The binder covers a surface of the target, a DUF1934 domain-containing protein from Bacillales, made of strands rich in aromatic side chains and bordered by loops and charged residues.

Target sequence: MPDNQPHKYGVSITLASRYDGETSVLSVGGEAVQKGKQLYIRFEEPGQGPQGPEVSVRTTIKILEDELRIIRHGGVESEQSFQSGRRLPGFYRSPYTQFNLSTETSTLGISRQGRSLTAAWEYELYVYDEPSGQFAISLHIQEEP

Starting binder sequence: MTREEFLELFKRMREAVEQDNQEELKKIMKDLGDEILAFARALFRKSLKDGEDQAIYTFAVKYHISKVLKGEPYDKKLFINFSSMVIEFIEQ

The binder's third helix lies across these strands, with Glu52, Asp53, Ile56 and Tyr57 facing a patch that includes target Gln80, Tyr92 and Leu101. Its second helix and the following loop reach target Asp20 and Gln48, while its fourth helix meets target Pro50 and Tyr96. All structures and binding outcomes here are computed, not measured. Each round mutates the parent sequence, the best binder up to that point.

## Round 1

Computationally, the binder carrying Arg45Leu/Glu52Asp/Ala55Pro/Phe59Tyr binds far less favorably than the parent sequence. It has no reliable pose, so its contacts are unknown. Leu45 cannot keep the salt bridge to target Asp20, Asp52 may be too short to reach target Gln80 and Tyr123, and proline may distort the third helix. No single cause is isolated.

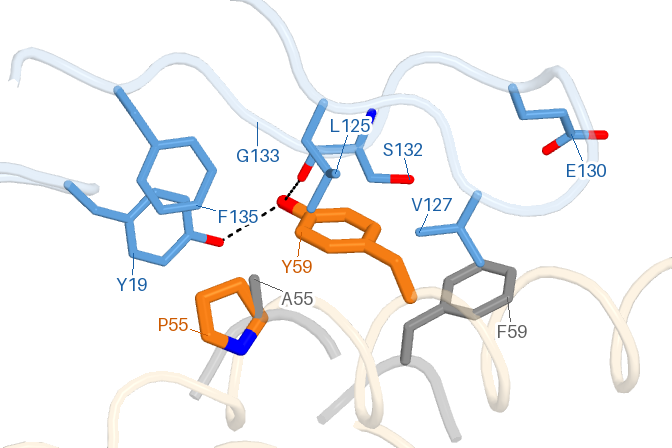
Phe59Tyr and Ala55Pro near target Tyr19, Val127 and Glu130, with old side chains gray, new ones orange and target residues blue. Here and below, any dashes link polar atoms that lie close in one sampled model; the text counts only contacts that most of the models share.

## Round 2

Met85Phe probably makes little difference to modeled binding. Phenylalanine rests against target Pro50 as methionine does, while binder Tyr57 loses its contact with that proline. This loop appears to accept either hydrophobic side chain, and the mutation is not kept.

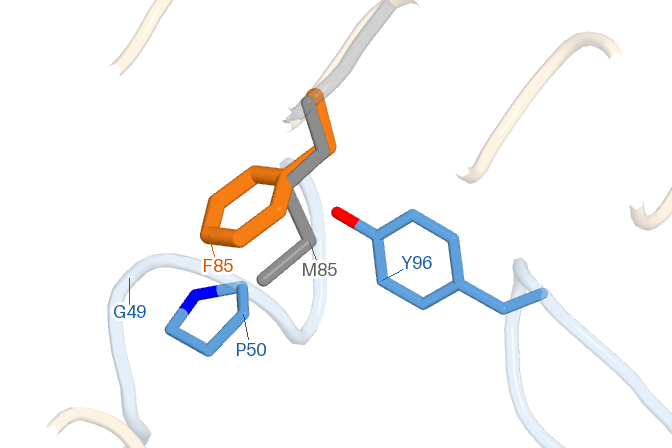
Met85Phe near target Pro50 and Tyr96, with the old binder superimposed on the new pose.

## Round 3

For Ala55Met/Asn81Thr, predicted binding stays about level. Met55 touches target Tyr19 and Thr81 touches target Tyr96, the same partners as before. The extra bulk at position 55 finds no new partner, and the parent sequence stands.

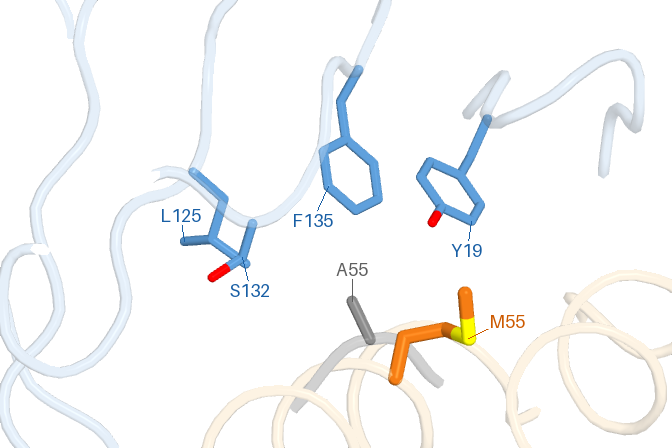
Ala55Met beside target Tyr19, Leu125 and Phe135.

## Round 4

The binder carrying Tyr57Thr/Ser84Asn is computed to bind comparably to the parent sequence. Tyr57 lies against target Pro50, Tyr92 and Thr97 and hydrogen-bonds to Ser94, whereas threonine only grazes Tyr92. Position 84 makes no lasting contact in either form. New contacts from binder Ile56 to target Leu125 and binder Lys62 to target Glu130 may offset the lost ring. Neither mutation is kept.

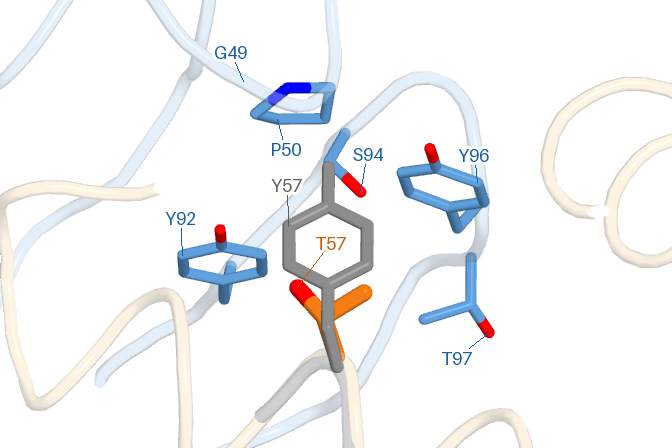
Tyr57Thr among target Pro50, Tyr92, Ser94 and Thr97.

## Round 5

Asp50Pro/Glu52Gln is expected to leave binding essentially unchanged. Binder Pro50 trades the salt bridge with target Arg72 for contact with Glu22 and Ser24. Gln52 keeps glutamate's hydrogen bonds to target Gln80 and Tyr123 and its packing against Leu125 and Phe135, suggesting that these contacts need no charge. The parent sequence is retained.

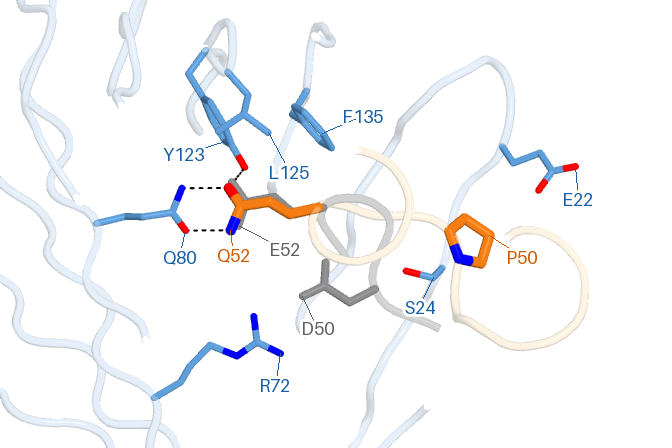
Glu52Gln and Asp50Pro with target Ser24, Arg72, Gln80 and Tyr123.

## Round 6

With Arg45Ala/Leu48Glu/Tyr57Gln/Phe59Glu, predicted binding falls, and the model cannot place the binder with confidence. The set removes the partner of target Asp20 and makes several packing residues polar. Glu59 would also put a negative charge near target Glu130, though its individual effect is unknown. The variant is discarded.

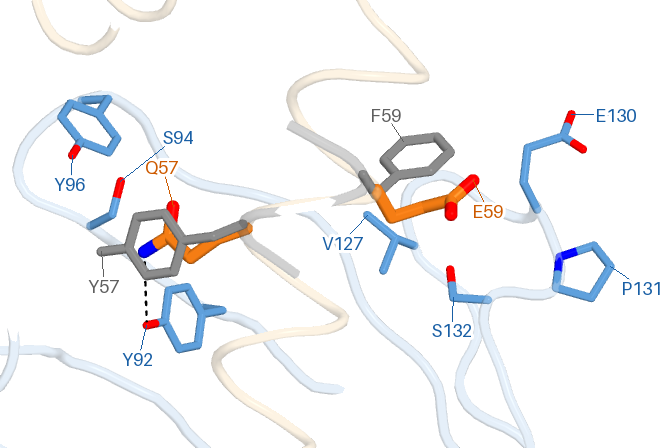
Tyr57Gln and Phe59Glu with target Tyr92, Ser94, Val127 and Glu130.

## Round 7

In the calculations, Arg45Leu/Glu52Lys/Gln54Thr/Phe59Tyr binds less favorably than the parent sequence, again without a dependable pose. Lys52 cannot accept hydrogen bonds as glutamate does and may be repelled by target Arg72, while Gln54 has only a faint contact with target Tyr19 to lose. Arg45Leu and Phe59Tyr recur from round 1, so either could also be responsible. Nothing is carried forward.

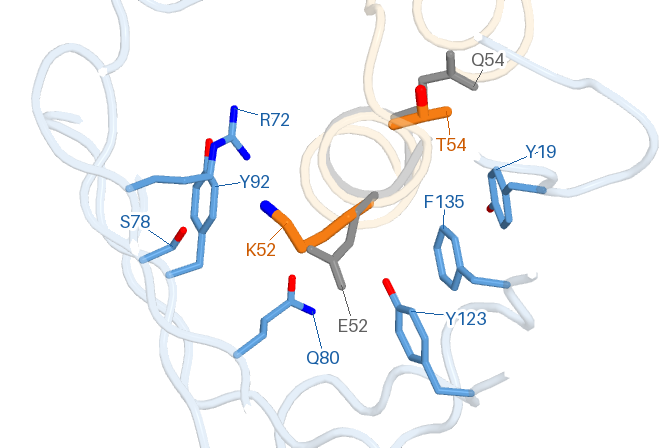
Glu52Lys and Gln54Thr near target Tyr19, Arg72, Gln80 and Tyr123.

## Round 8

Asp53Glu is predicted to improve binding greatly and enters the parent sequence. Aspartate forms a salt bridge with target Arg72 and a hydrogen bond to Tyr92. Glutamate gives up the bridge, keeps the hydrogen bond and packs against Tyr92. Farther along the helix, binder Phe59 gains target Tyr128 and binder Lys62 pairs with target Glu130.

The extra methylene may let the whole helix settle better. Packing on Tyr92 is unlikely to be the full explanation, because Asp53 gains it in rounds 2, 3 and 5 without benefit.

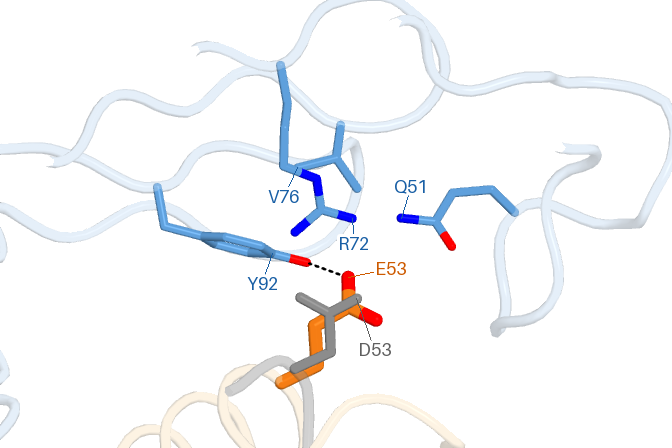
Asp53Glu with target Arg72, Val76 and Tyr92.

## Round 9

For Glu52Ile/Lys77Arg, modeled binding rises, and both mutations are carried forward. Ile52 merely packs against target Gln80, losing glutamate's hydrogen bonds, and Arg77 holds no steady contact. The binder shifts, however, bringing its Leu43 and Phe44 onto target Pro50 while its Arg45 leaves target Asp20. The gain may come from this new hydrophobic packing and cannot be assigned to either mutation.

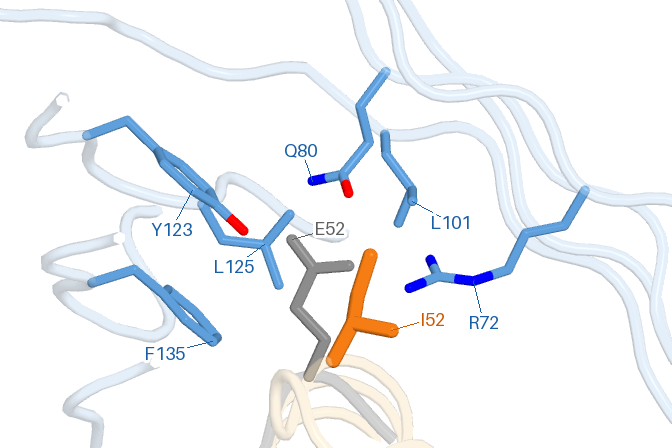
Glu52Ile with target Gln80, Tyr123, Leu125 and Phe135.

## Round 10

The binder carrying Ile52Glu/Ala60Ser is computed to bind far less favorably than the parent sequence and is dropped. Glu52 recovers its hydrogen bonds to target Gln80 and Tyr123, but the pose shifts and binder Leu43 and Phe44 leave target Pro50. Ser60 stays against target Phe99, loses Tyr128 and hydrogen-bonds to Thr97. Since Glu52 is compatible with the gain in round 8, suspicion falls on placing a hydroxyl in this aromatic patch.

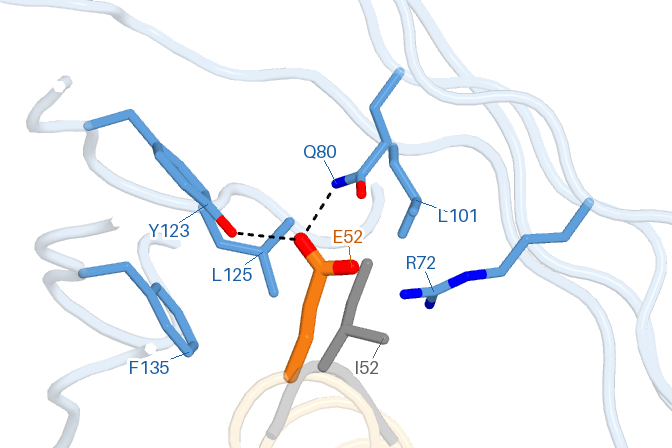
Ile52Glu with target Arg72, Gln80 and Tyr123.

## Round 11

Asp50Ser probably impairs binding, according to the model, and is not kept. In this parent sequence, Asp50 forms a salt bridge with target Arg72 and a backbone hydrogen bond to Ser17. Serine touches target Gln48 instead, and the binder shifts, losing the Leu43 and Phe44 contacts with target Pro50. Asp50 may anchor this particular pose, since rounds 5 and 8 lose its bridge without a net penalty.

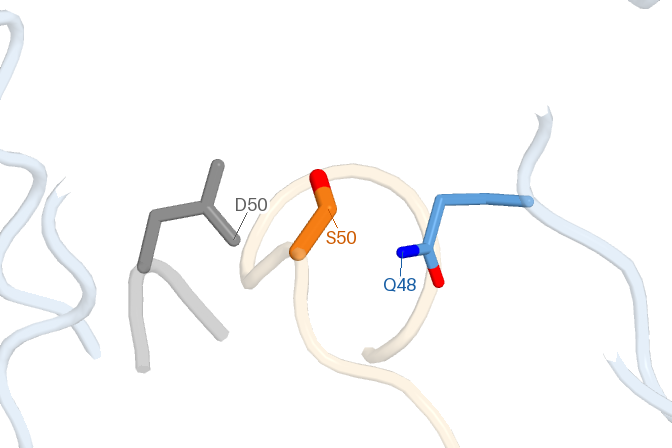
Asp50Ser near target Gln48, with the old binder superimposed on the new pose.

## Round 12

With Leu43Ala/Arg45Tyr/Glu53Met/Phe59Tyr, predicted binding drops sharply. Ala43 no longer reaches target Pro50, Tyr45 loses arginine's salt bridge to target Glu22, and Tyr59 loses target Tyr128. Met53 still packs against target Tyr92 but lacks glutamate's hydrogen bonds to it and to Gln51. The pose also moves, and any of these losses could contribute. The parent sequence stands.

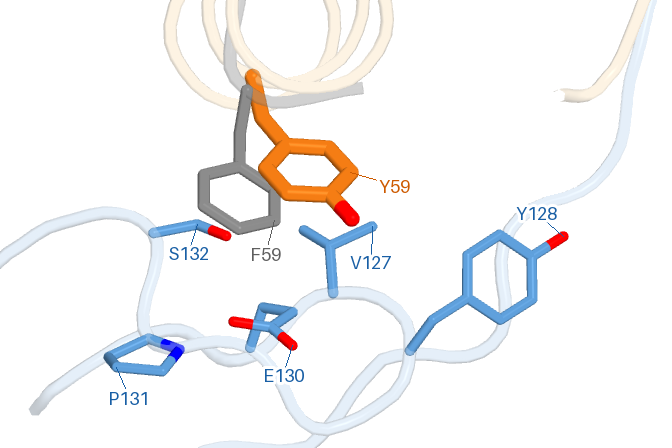
Phe59Tyr with target Val127, Tyr128, Glu130 and Ser132.

## Round 13

Computationally, Ile56Tyr/Tyr57His binds much less favorably than the parent sequence and is set aside. Tyr56 keeps isoleucine's contacts with target Tyr92, Phe99 and Leu101, adding Leu125 and a hydrogen bond to Gln80. His57 loses target Phe99 and the hydrogen bonds to Ser94 and Thr97. Because round 4 tolerates a smaller residue at 57, crowding by Tyr56 is plausible, although that comparison involves a different parent sequence.

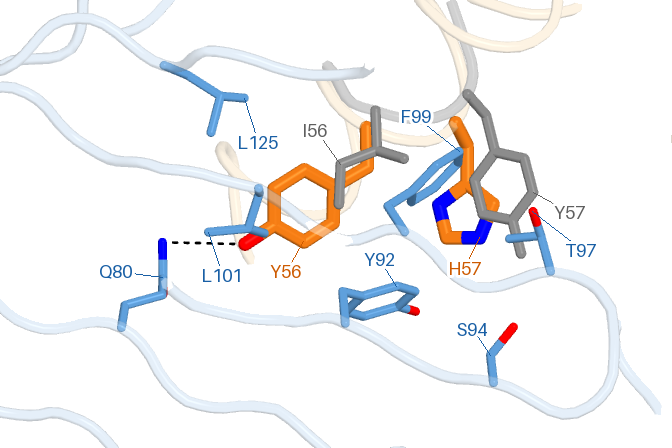
Ile56Tyr and Tyr57His with target Gln80, Tyr92, Ser94, Phe99 and Leu101.

## Round 14

Lys46Glu/Ile52Glu/His64Tyr/Met85Lys is expected to improve binding, and the variant becomes the parent sequence. Glu52 regains target Gln80, Tyr123, Leu125 and Phe135. Lys85 keeps methionine's packing against target Tyr96 and hydrogen-bonds to the backbone of target Pro50, a suitable role for a long chain with a charged tip. Glu46 and Tyr64 make no lasting contact, so the hydrogen bond from His64 to target Tyr128 is lost.

The pose shifts, returning binder Arg45 to target Asp20. No mutation can take sole credit, but this second return to Glu52 strengthens the case against Ser60 in round 10.

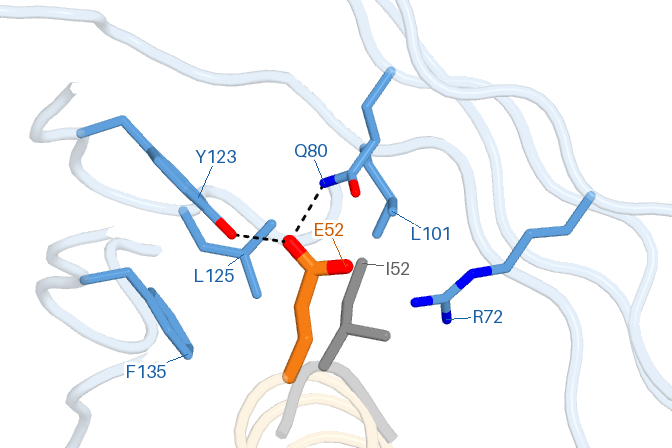
Ile52Glu among target Gln80, Tyr123, Leu125 and Phe135.

## Round 15

For Glu53Gln/Tyr63Lys, modeled binding declines, and neither mutation is kept. Gln53 preserves the packing and hydrogen bond with target Tyr92 and adds a bond to the backbone of target Gln48. Lys63 only brushes target Tyr128, whereas tyrosine packs against both Phe99 and Tyr128. The lost aromatic packing is the more visible cause, though removing the charge at 53 may also matter.

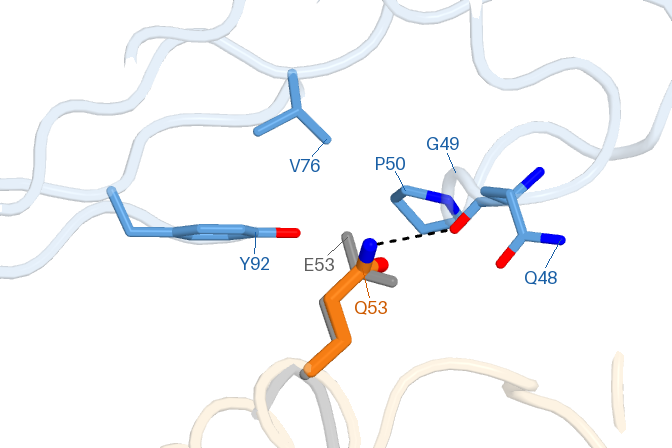
Glu53Gln with target Gln48, Pro50 and Tyr92.

## Round 16

The binder carrying Ser47Gln/Phe82Leu is computed to bind about as well as the parent sequence. Position 47 has no stable target contact with either side chain. Leu82 largely gives up phenylalanine's packing against target Tyr96, suggesting that this contact contributes little. The parent sequence is retained.

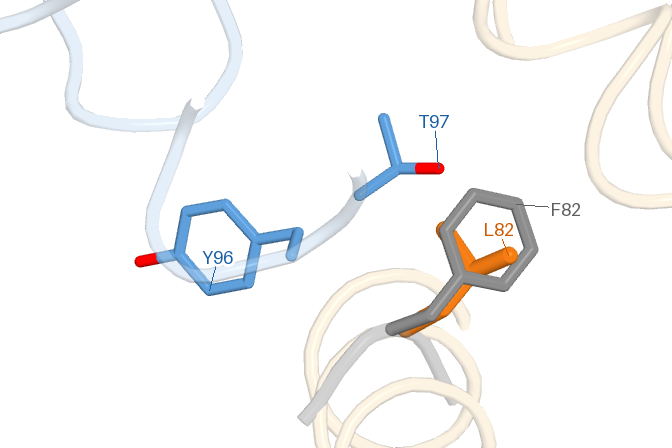
Phe82Leu beside target Tyr96 and Thr97.

## What the predictions favor

The best design is that of round 14, which has a confidently modeled interface and is predicted to bind far better than the start. It carries Lys46Glu/Asp53Glu/His64Tyr/Lys77Arg/Met85Lys, with position 52 back at glutamate.

Final binder sequence: MTREEFLELFKRMREAVEQDNQEELKKIMKDLGDEILAFARALFRESLKDGEEQAIYTFAVKYYISKVLKGEPYDKRLFINFSSKVIEFIEQ

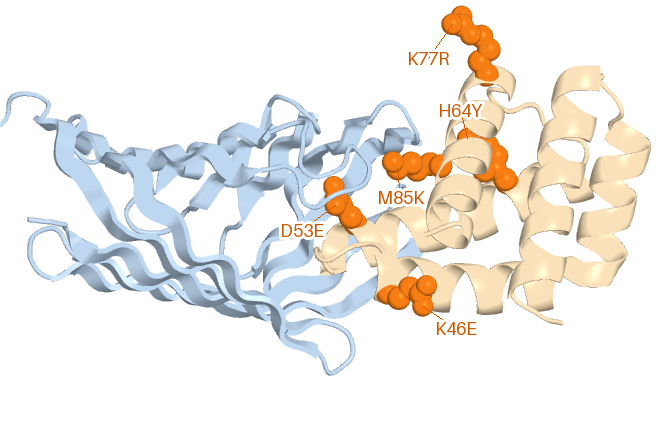
The final complex, with the target pale blue, the binder pale orange and side chains that differ from the start as orange spheres.

The predictions favor a binder whose third helix matches the target's aromatic strands. The firmest preference is glutamate over aspartate at binder position 53, packing against and hydrogen-bonding to target Tyr92. The best design pairs this with compact hydrophobic residues, Ile56 against target Tyr92, Phe99 and Leu101 and Ala60 against Phe99, and with aromatic Phe59 and Tyr63 against target Phe99 and Tyr128. Glu52 bonds to target Gln80 and Tyr123, although glutamine and isoleucine are also accommodated in the combinations tested. Tyr57 makes broad contact but appears less essential.

Around this core, binder Arg45 pairs with target Asp20 and Glu22, binder Lys62 with target Glu130, and binder Lys85 with the backbone of target Pro50. Substitutions best avoided are a bulky ring at 56, serine at 60, lysine at 63, proline within the third helix and replacement of Arg45, though each of these is implicated only in combination with other mutations.